# Fitting an antibody loop to an archaeal LSM domain

An exposed protein strand poses a mixed chemical problem: its backbone offers hydrogen bonds, while the surrounding side chains place nonpolar carbon beside charged groups. A binder must accommodate all three. Here an antibody Fv meets such a site on an LSM domain-containing protein from Euryarchaeota.

Target sequence: MPAKRKYWDEFERNLGKLVEVHTFDGKVYRGFLSSYEEKHGNIYLERVKEKREIDGEERFEVVEGVGIAFRGHNVTRIIFLER

Starting design: VH: QVQLQESGPGLVKPSETLSLTCTVSGGSNRDRSLYVGWIRQPPGKGLEWIGSIDSDGRTHYNPSLKSRVTISVDTSKNQFSLKMNSMTAADTAVYYCARELLELDFQPDGRMDYFFDYWGQGTLVTVSS VL: QSALTQPPSVSGAPGQRVAISCTGSSANIGGGFAVHWYQQLPRTAPKLLIYGNSERPSGVPDRFSGSQSGTSASLVITGLQPEDEADYFCQSNDEDGNRRVFGTGTKVTVL

Computed backbone of the complex, before any changes:
């Protein structure tokens, strides 16, 4: 989990914007950043899609539900796509 | 979607100032999140990062060029400007603007990584007397 | 380091595998900064091919793959096709993103 204040400032700047989240199990998600928690590194996305390989092509497919909570210890990387 | 296009003069005299504009289209009303970098490529040679700016006006410059370069933004027009003083023949190159994204490594001492997903078509600038 | 080092050229026949190395230092790749790759077809702008060491944007075929180890990275093209003939550039960061550093470029020739 990032310890530097400037990294959490980027989360604040990107609330409501599209982000890409990578997890330790190798999965990749995209969704809109709805909230975050610095203490535990938890990240909450809405309108989430999961990257999948279909017919030799990678694309993002909708994950049903209101959103996904990512526990900080399961996250490896974040890309801010609307920065 | 997002599209970038460079515009400006193709010929600049030695010692004069280059002025280029990058117009971004296909972007929504999210101009605060737009981050643009300027990159150049001398004919037949490699790519050199010039500098980057975000929609809040924060800039980073290549230290080798910083003394001659100013990058600015007009968020009301989704336009980014590059000015480079004291042009010489060595500055002849294709100049690109590109949208810049940020990747954050999620570790205590994690890294901030910038990269360029959409590029303009480029504009050749020739410095000649 | 003002540029990441790449071989000037590599070549292969259609269907073959080619690999392009990208060598940096402890200040960039070896410092934990990711490596990104761009394809530049003749007389066109660069196009993002790989980001975050190994991730492919939508539309990039899976015959392109990237990896990173130590101070170096590699782009591998399998099933080489004539349309892959292009210049390829790696890119990384140093000083926590204050410097974006490009590689020297590699011309891929399809024989």
């Amino acid at each position: 989990m990032p310890a530097k204040r400037k990294y959490w400032d980027e989360f604040e700047r990107n609330l409501g914007k599209l982000v890409e989240v990578h997890t330790f199990d190798g999965k990749v998600y995209r969704g809109f950043l709805s909230s975050y928690e610095e203490k535990h590194g938890n990240i909450y996305l809405e309108r989430v899609k999961e990257k999948r390989e279909i017919d030799g092509e990678e694309r993002f497919e909708v994950v049903e539900g209101v959103g996904i909570a990512f526990r900080g210890h399961n996250v490896t990387r974040i890309i801010f796509l609307e920065r | 979607q997002v599209q970038l296009q460079e515009s400006g003069p193709g010929l600049v005299k030695p010692s004069e100032t280059l002025s280029l504009t990058c117009t971004v289209s296909g972007g929504s009303n999210r101009d605060r999140s737009l981050y643009v970098g300027w990159i150049r490529q001398p004919p037949g040679k490699g790519l050199e990062w010039i500098g980057s700016i975000d929609s809040d006006g924060r800039t980073h410059y290549n230290p080798s060029l910083k003394s001659r370069v100013t990058i600015s933004v007009d968020t009301s027009k989704n336009q980014f400007s590059l000015k480079m003083n004291s042009m010489t023949a060595a500055d002849t190159a294709v100049y690109y603007c590109a949208r810049e994204l940020l990747e954050l490594d999620f570790q205590p001492d994690g890294r901030m990584d910038y990269f360029f997903d959409y590029w303009g078509q480029g504009t050749l600038v020739t410095v000649s007397s | 380091q003002s540029a990441l080092t790449q071989p000037p050229s590599v070549s292969g026949a259609p269907g073959q595998r080619v690999a392009i190395s990208c060598t940096g230092s402890s200040a960039n790749i070896g410092g934990g900064f990711a490596v990104h790759w761009y394809q530049q077809l003749p007389r066109t702008a660069p196009k993002l091919l790989i980001y975050g060491n190994s991730e492919r944007p939508s539309g990039v075929p899976d015959r392109f793959s990237g990896s990173q180890s130590g101070t170096s990275a590699s782009l591998v093209i399998t099933g080489l096709q004539p349309e892959d003939e292009a210049d390829y550039f790696c890119q990384s960061n140093d000083e926590d993103g204050n410097r974006r550093v490009f590689g020297t470029g590699t011309k891929v020739t399809v024989l």

HC and LC denote the heavy and light chains, and every chain is numbered sequentially. All structures and outcomes below are model predictions, unverified by experiment.

At the outset, HC CDR-H3 forms backbone hydrogen bonds with target Thr76, Ile78 and Phe80, and packs against the helix bearing target Tyr7, Glu10 and Phe11. Each variant is compared with the working design, the best found up to that point.

## 1. HC Tyr35 and Gln107

Threonine in place of HC Tyr35, with leucine in place of HC Gln107, has a strongly unfavorable predicted effect on binding. The CDR-H1 tyrosine lies against target Arg83, while the CDR-H3 glutamine grazes the target's N-terminus. The variant cannot be placed reliably, so contacts offer no explanation. Both mutations are discarded.

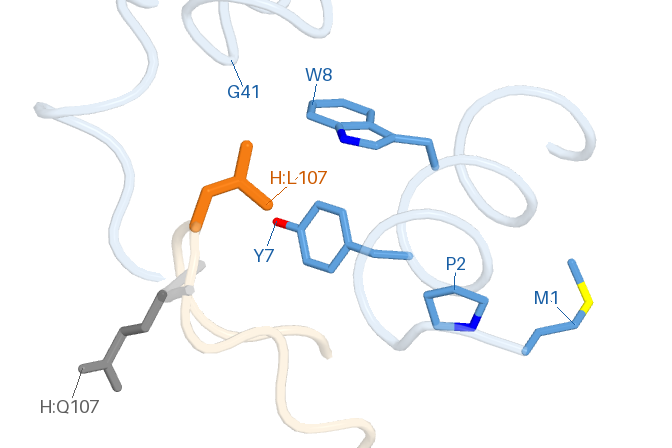
Leucine in place of HC Gln107 near target Met1, Pro2 and Tyr7, with the old side chain gray, the new orange and target residues blue. Throughout, dashed lines are the polar contacts of just the one model drawn; the text follows the consensus of the predictions, so the two can differ.

## 2. HC Leu104

Introduced into the binder, isoleucine in place of HC Leu104 improves predicted affinity. This CDR-H3 residue keeps its packing with target Tyr7 and Phe80 and its backbone bond to target Ile78, but leaves target Phe11. HC Phe106 and Gln107 gain contacts with target Tyr7, suggesting that the reshaped side chain lets the loop settle differently. This becomes the working design.

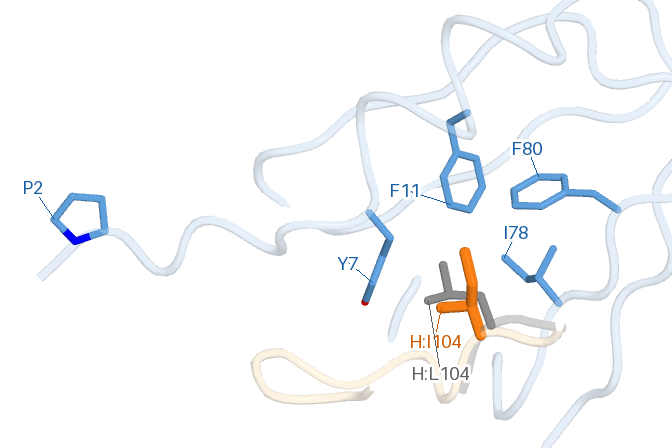
Isoleucine in place of HC Leu104, among target Tyr7, Phe11, Ile78 and Phe80.

## 3. HC Pro108 and Arg111

Alanine in place of HC Pro108, with glycine in place of HC Arg111, weakens predicted affinity. A faint contact with target Arg5 and a possible repulsion from target Lys6 disappear, as does the backbone bond from HC Gln107 to target Tyr7. Losing proline and adding glycine may make CDR-H3 too flexible. Neither is kept.

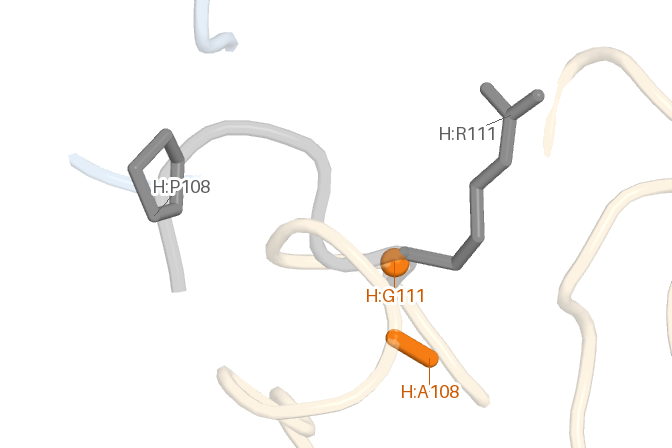
Alanine in place of HC Pro108 and glycine in place of HC Arg111, with the old binder laid onto the new pose and no target residue near enough to draw.

## 4. HC Leu101 and Gln107

Valine in place of HC Leu101, with aspartate in place of HC Gln107, is computed to be highly unfavorable for binding. Leucine covers target Ile79 and Leu81, which the shorter valine scarcely reaches. Position 107 also loses its backbone bond to target Tyr7. Either loss could matter, and the pair is dropped.

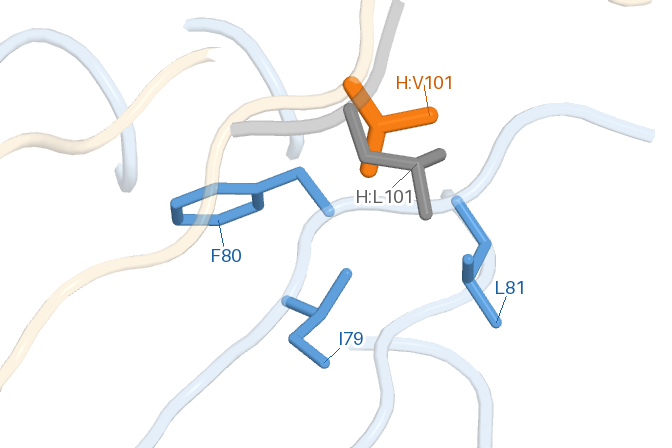
Valine in place of HC Leu101, beside target Ile79, Phe80 and Leu81.

## 5. HC Leu102

With phenylalanine in place of HC Leu102, modelled affinity is severely compromised. Both residues pack against target Glu10 and Phe80 and bond to the latter's backbone, so these contacts do not explain the loss. The ring may be too bulky between helix and strand. Leucine stays.

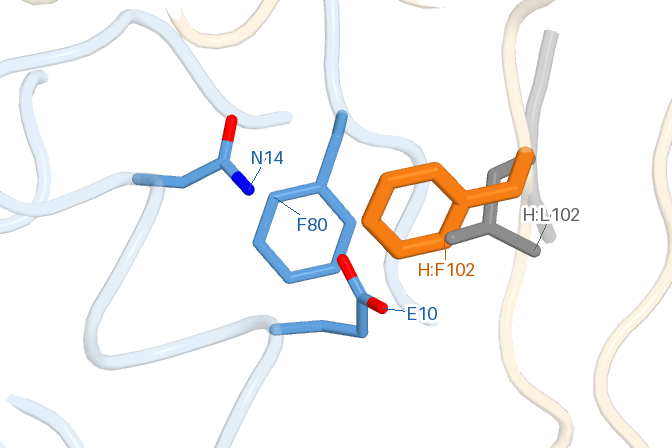
Phenylalanine in place of HC Leu102, near target Glu10, Asn14 and Phe80.

## 6. HC Leu34 and Glu103

Isoleucine in place of HC Leu34, with leucine in place of HC Glu103, improves predicted affinity. Neither residue at position 34 makes lasting target contact. Position 103 gives up its salt bridge to target Arg77 but still packs against that residue and target Ile79, and HC Asp105 takes over the bridge. Leucine plausibly suits this carbon-rich patch, although the mutations' contributions cannot be separated. Both enter the working design.

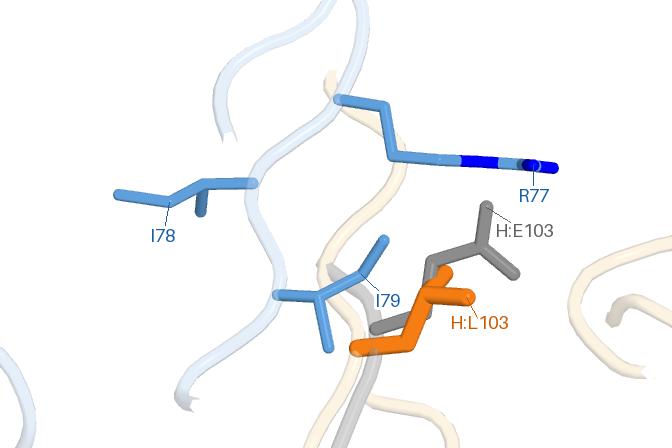
Leucine in place of HC Glu103, beside target Arg77, Ile78 and Ile79.

## 7. HC Asp105

Histidine in place of HC Asp105 is predicted to be unfavorable for binding. The salt bridge to target Arg77 gives way to a glancing contact, and HC Phe106 also leaves that arginine. A mostly uncharged histidine probably cannot replace the carboxylate's attraction. Aspartate is retained.

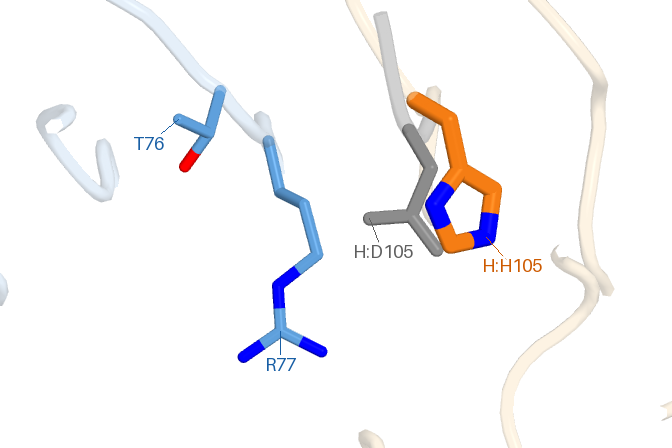
Histidine in place of HC Asp105, near target Thr76 and Arg77.

## 8. HC Ile104 and Asp109

Together, leucine in place of HC Ile104 and glutamate in place of HC Asp109 give a greatly reduced predicted affinity. Leucine regains target Phe11 but no longer packs against target Ile78, while position 109 loses a marginal contact with target Tyr7. The result agrees with variant 2, though glutamate may contribute. Both are set aside.

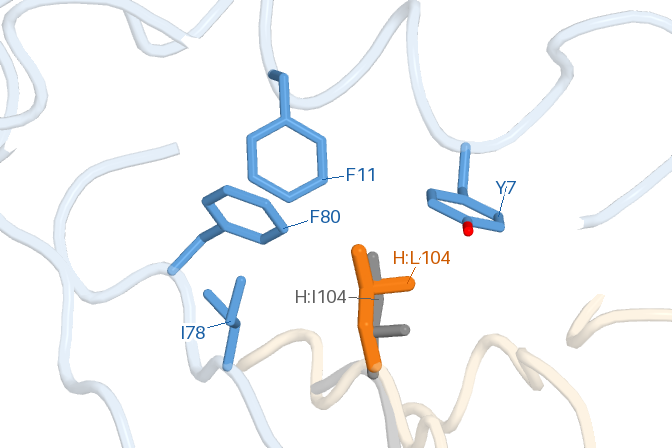
Leucine in place of HC Ile104, among target Tyr7, Phe11, Ile78 and Phe80.

## 9. HC Asp56 and Asp109

Threonine in place of HC Asp56, with glycine in place of HC Asp109, weakens computed affinity. Position 56, in CDR-H2, only brushes target Arg13 either way, and glycine holds no target contact. Elsewhere, HC Asp105 loses its salt bridge to target Arg77, perhaps because the loop loosens. The working design is unchanged.

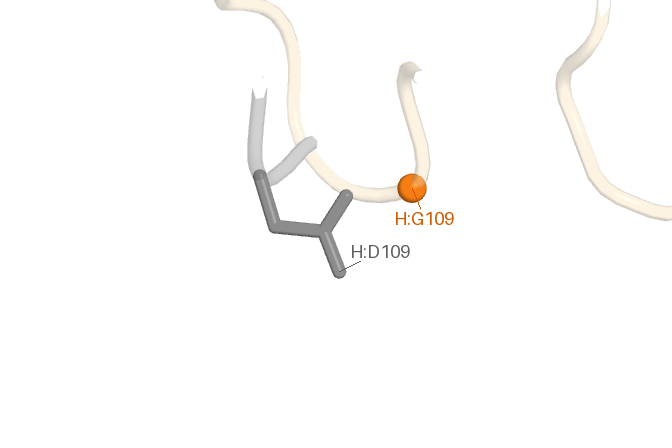
Glycine in place of HC Asp109, with the old binder laid onto the new pose and no target residue near enough to draw.

## 10. HC Leu101 and Leu103

Phenylalanine in place of HC Leu101, with arginine in place of HC Leu103, has a very unfavorable predicted effect on binding. Leu101 just touches target Phe80, and Leu103 rests on target Arg77 and Ile79. No dependable pose emerges for the variant, so crowding by the ring and repulsion between arginines remain conjectures. Both leucines stay.

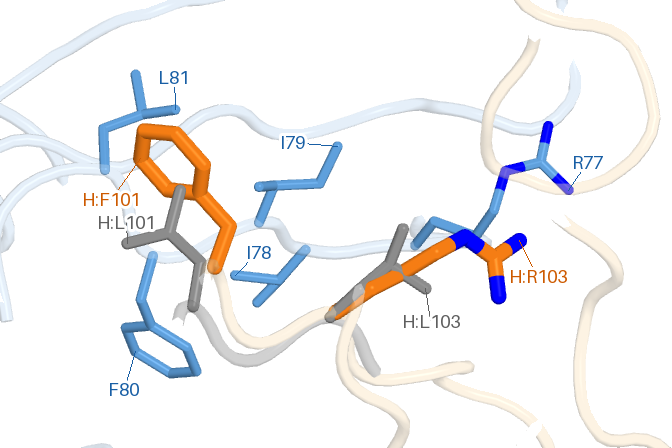
Phenylalanine in place of HC Leu101 and arginine in place of HC Leu103, along target Arg77 to Leu81.

## 11. HC Leu103

On its own, phenylalanine in place of HC Leu103 leaves modelled affinity badly compromised. The ring meets target Arg77 and Ile79, as leucine does, but HC Phe115 loses its contact with target Ile79. Nonpolar character alone is apparently insufficient, and the ring may displace its neighbor. The mutation is dropped.

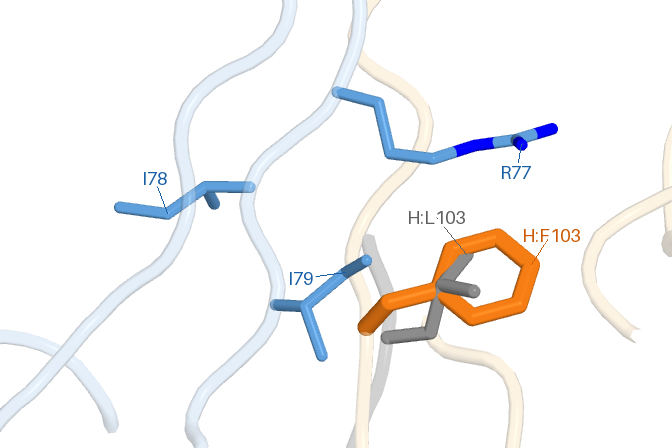
Phenylalanine in place of HC Leu103, beside target Arg77, Ile78 and Ile79.

## 12. HC Asp109

Glutamine in place of HC Asp109 leaves predicted affinity essentially as it is. Only a slight contact with target Tyr7 disappears, suggesting that the charge here contributes little. With no clear gain, aspartate remains.

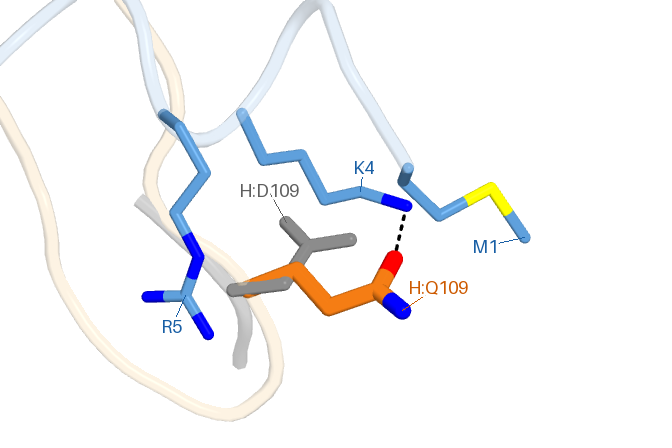
Glutamine in place of HC Asp109, near target Met1, Lys4 and Arg5.

## 13. HC Arg58 and Asp109

Glutamate in place of HC Arg58, with tryptophan in place of HC Asp109, is modelled as unfavorable for binding. The CDR-H2 arginine forms a salt bridge with target Glu10 and packs against target Arg13 despite their like charges. Glutamate keeps neither contact. Tryptophan reaches target Met1, which may be poor compensation. Neither is carried forward.

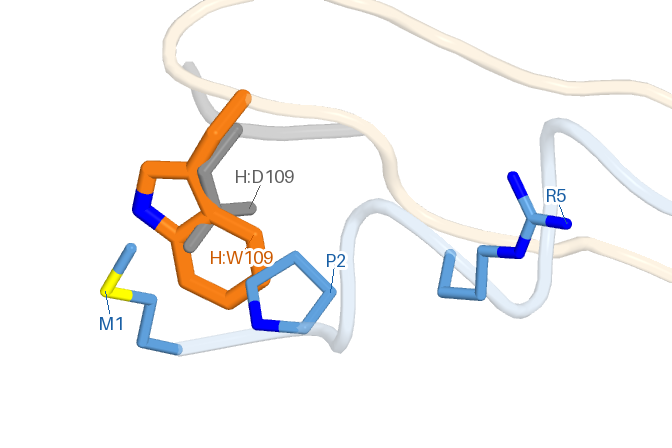
Tryptophan in place of HC Asp109, near target Met1, Pro2 and Arg5.

## 14. HC Asp56

With tyrosine in place of HC Asp56, predicted affinity is roughly conserved. The ring turns a light touch on target Arg13 into packing, while LC Tyr51 loses its hydrogen bond to target Glu20. These changes may offset each other. The working design keeps aspartate.

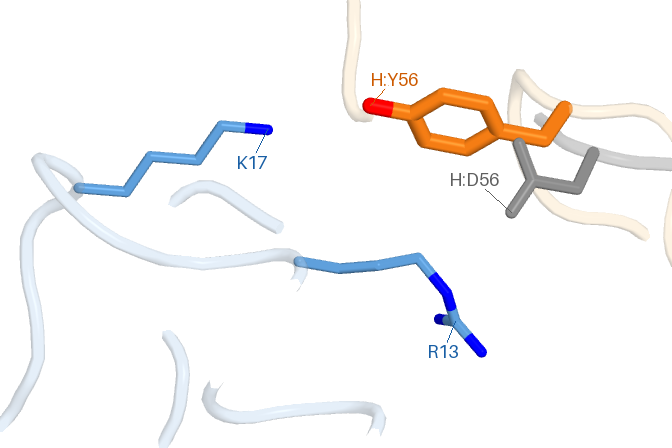
Tyrosine in place of HC Asp56, near target Arg13 and Lys17.

## 15. HC Ile104 and Asp109

Aspartate in place of HC Ile104, with asparagine in place of HC Asp109, sharply weakens predicted affinity. The variant has no trustworthy pose. Isoleucine sits among target Tyr7, Ile78 and Phe80, where burying a carboxylate would probably be costly. That makes position 104 a likelier cause than the peripheral 109. Both mutations are discarded.

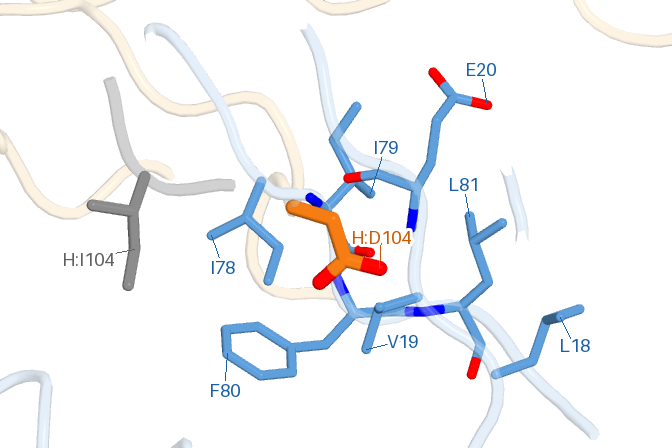
Aspartate in place of HC Ile104, with the variant laid onto the earlier pose near target Leu18 to Glu20 and Ile78 to Leu81.

## 16. HC Tyr35

Alanine in place of HC Tyr35 has a favorable predicted effect on binding. A hydrogen bond to target Glu10 is exchanged for packing against target Arg83. HC Asp54 and Ser55 also engage that arginine, and Ser55 bonds to target Lys17, although LC Tyr51 and Glu55 each lose a contact. Removing the ring seems to make room for the target's C-terminus. Threonine is small too, but its partner mutation confounds variant 1. Alanine joins the working design.

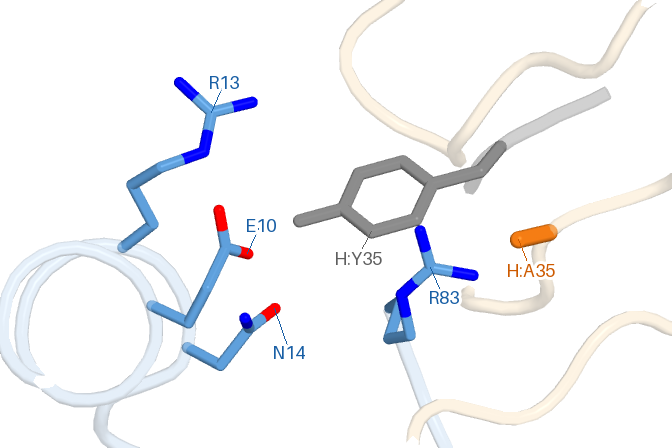
Alanine in place of HC Tyr35, near target Glu10, Arg13, Asn14 and Arg83.

## 17. HC Ile104 and Phe106

Introduced together, methionine in place of HC Ile104 and methionine in place of HC Phe106 give about the same predicted affinity. Met104 retains target Tyr7 and Phe80 and adds target Glu10. Met106 keeps only target Thr76, giving up the ring's broad packing, including target Tyr7, Phe11 and Ile78. Both backbone bonds survive, but the contacts do not explain why the lost packing costs so little. Neither mutation is adopted.

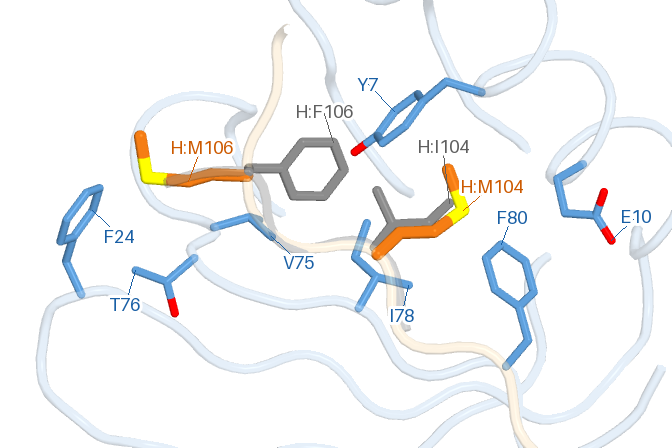
Methionines in place of HC Ile104 and Phe106, among target Tyr7, Phe11's neighbor Glu10, Thr76, Ile78 and Phe80.

## What the target asks of a binder

The best design overall is variant 16, which carries HC Ile34, Ala35, Leu103 and Ile104. Its interface is modelled with confidence, and it is predicted to bind far better than the start.

Final design: VH: QVQLQESGPGLVKPSETLSLTCTVSGGSNRDRSIAVGWIRQPPGKGLEWIGSIDSDGRTHYNPSLKSRVTISVDTSKNQFSLKMNSMTAADTAVYYCARELLLIDFQPDGRMDYFFDYWGQGTLVTVSS VL: QSALTQPPSVSGAPGQRVAISCTGSSANIGGGFAVHWYQQLPRTAPKLLIYGNSERPSGVPDRFSGSQSGTSASLVITGLQPEDEADYFCQSNDEDGNRRVFGTGTKVTVL

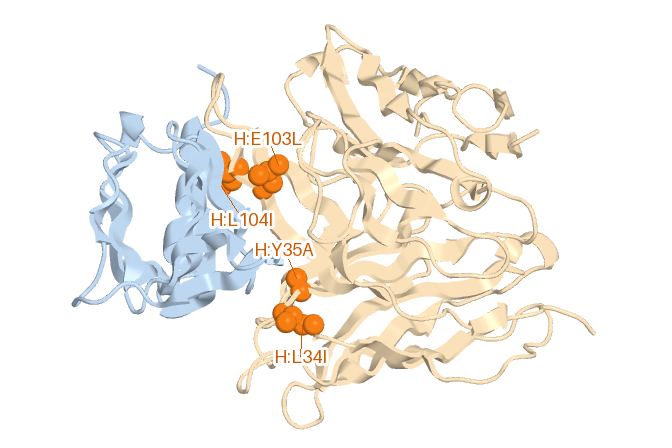
The final complex, with the target pale blue, the binder pale orange and side chains differing from the start as orange spheres.

The predictions favor a CDR-H3 that pairs with the target strand, through backbone bonds from HC 102, 104 and 106 to target Phe80, Ile78 and Thr76. They favor medium-sized aliphatic side chains along it: leucine at HC 101 to 103 and isoleucine at 104. HC Phe106 packs broadly, though methionines at 104 and 106 are tolerated together.

Around this core, the model favors a carboxylate at HC 105 for target Arg77, arginine at HC 58 for target Glu10, and alanine at HC 35 beside target Arg83. HC 56 and 109 allow some substitution without evident gain.

The predictions argue against aromatic rings at HC 102 and 103. Less certainly, since these mutations come in pairs, they discourage positive charge at HC 103, negative charge at 104, resizing Leu101, replacing Gln107 and making the loop tip more flexible.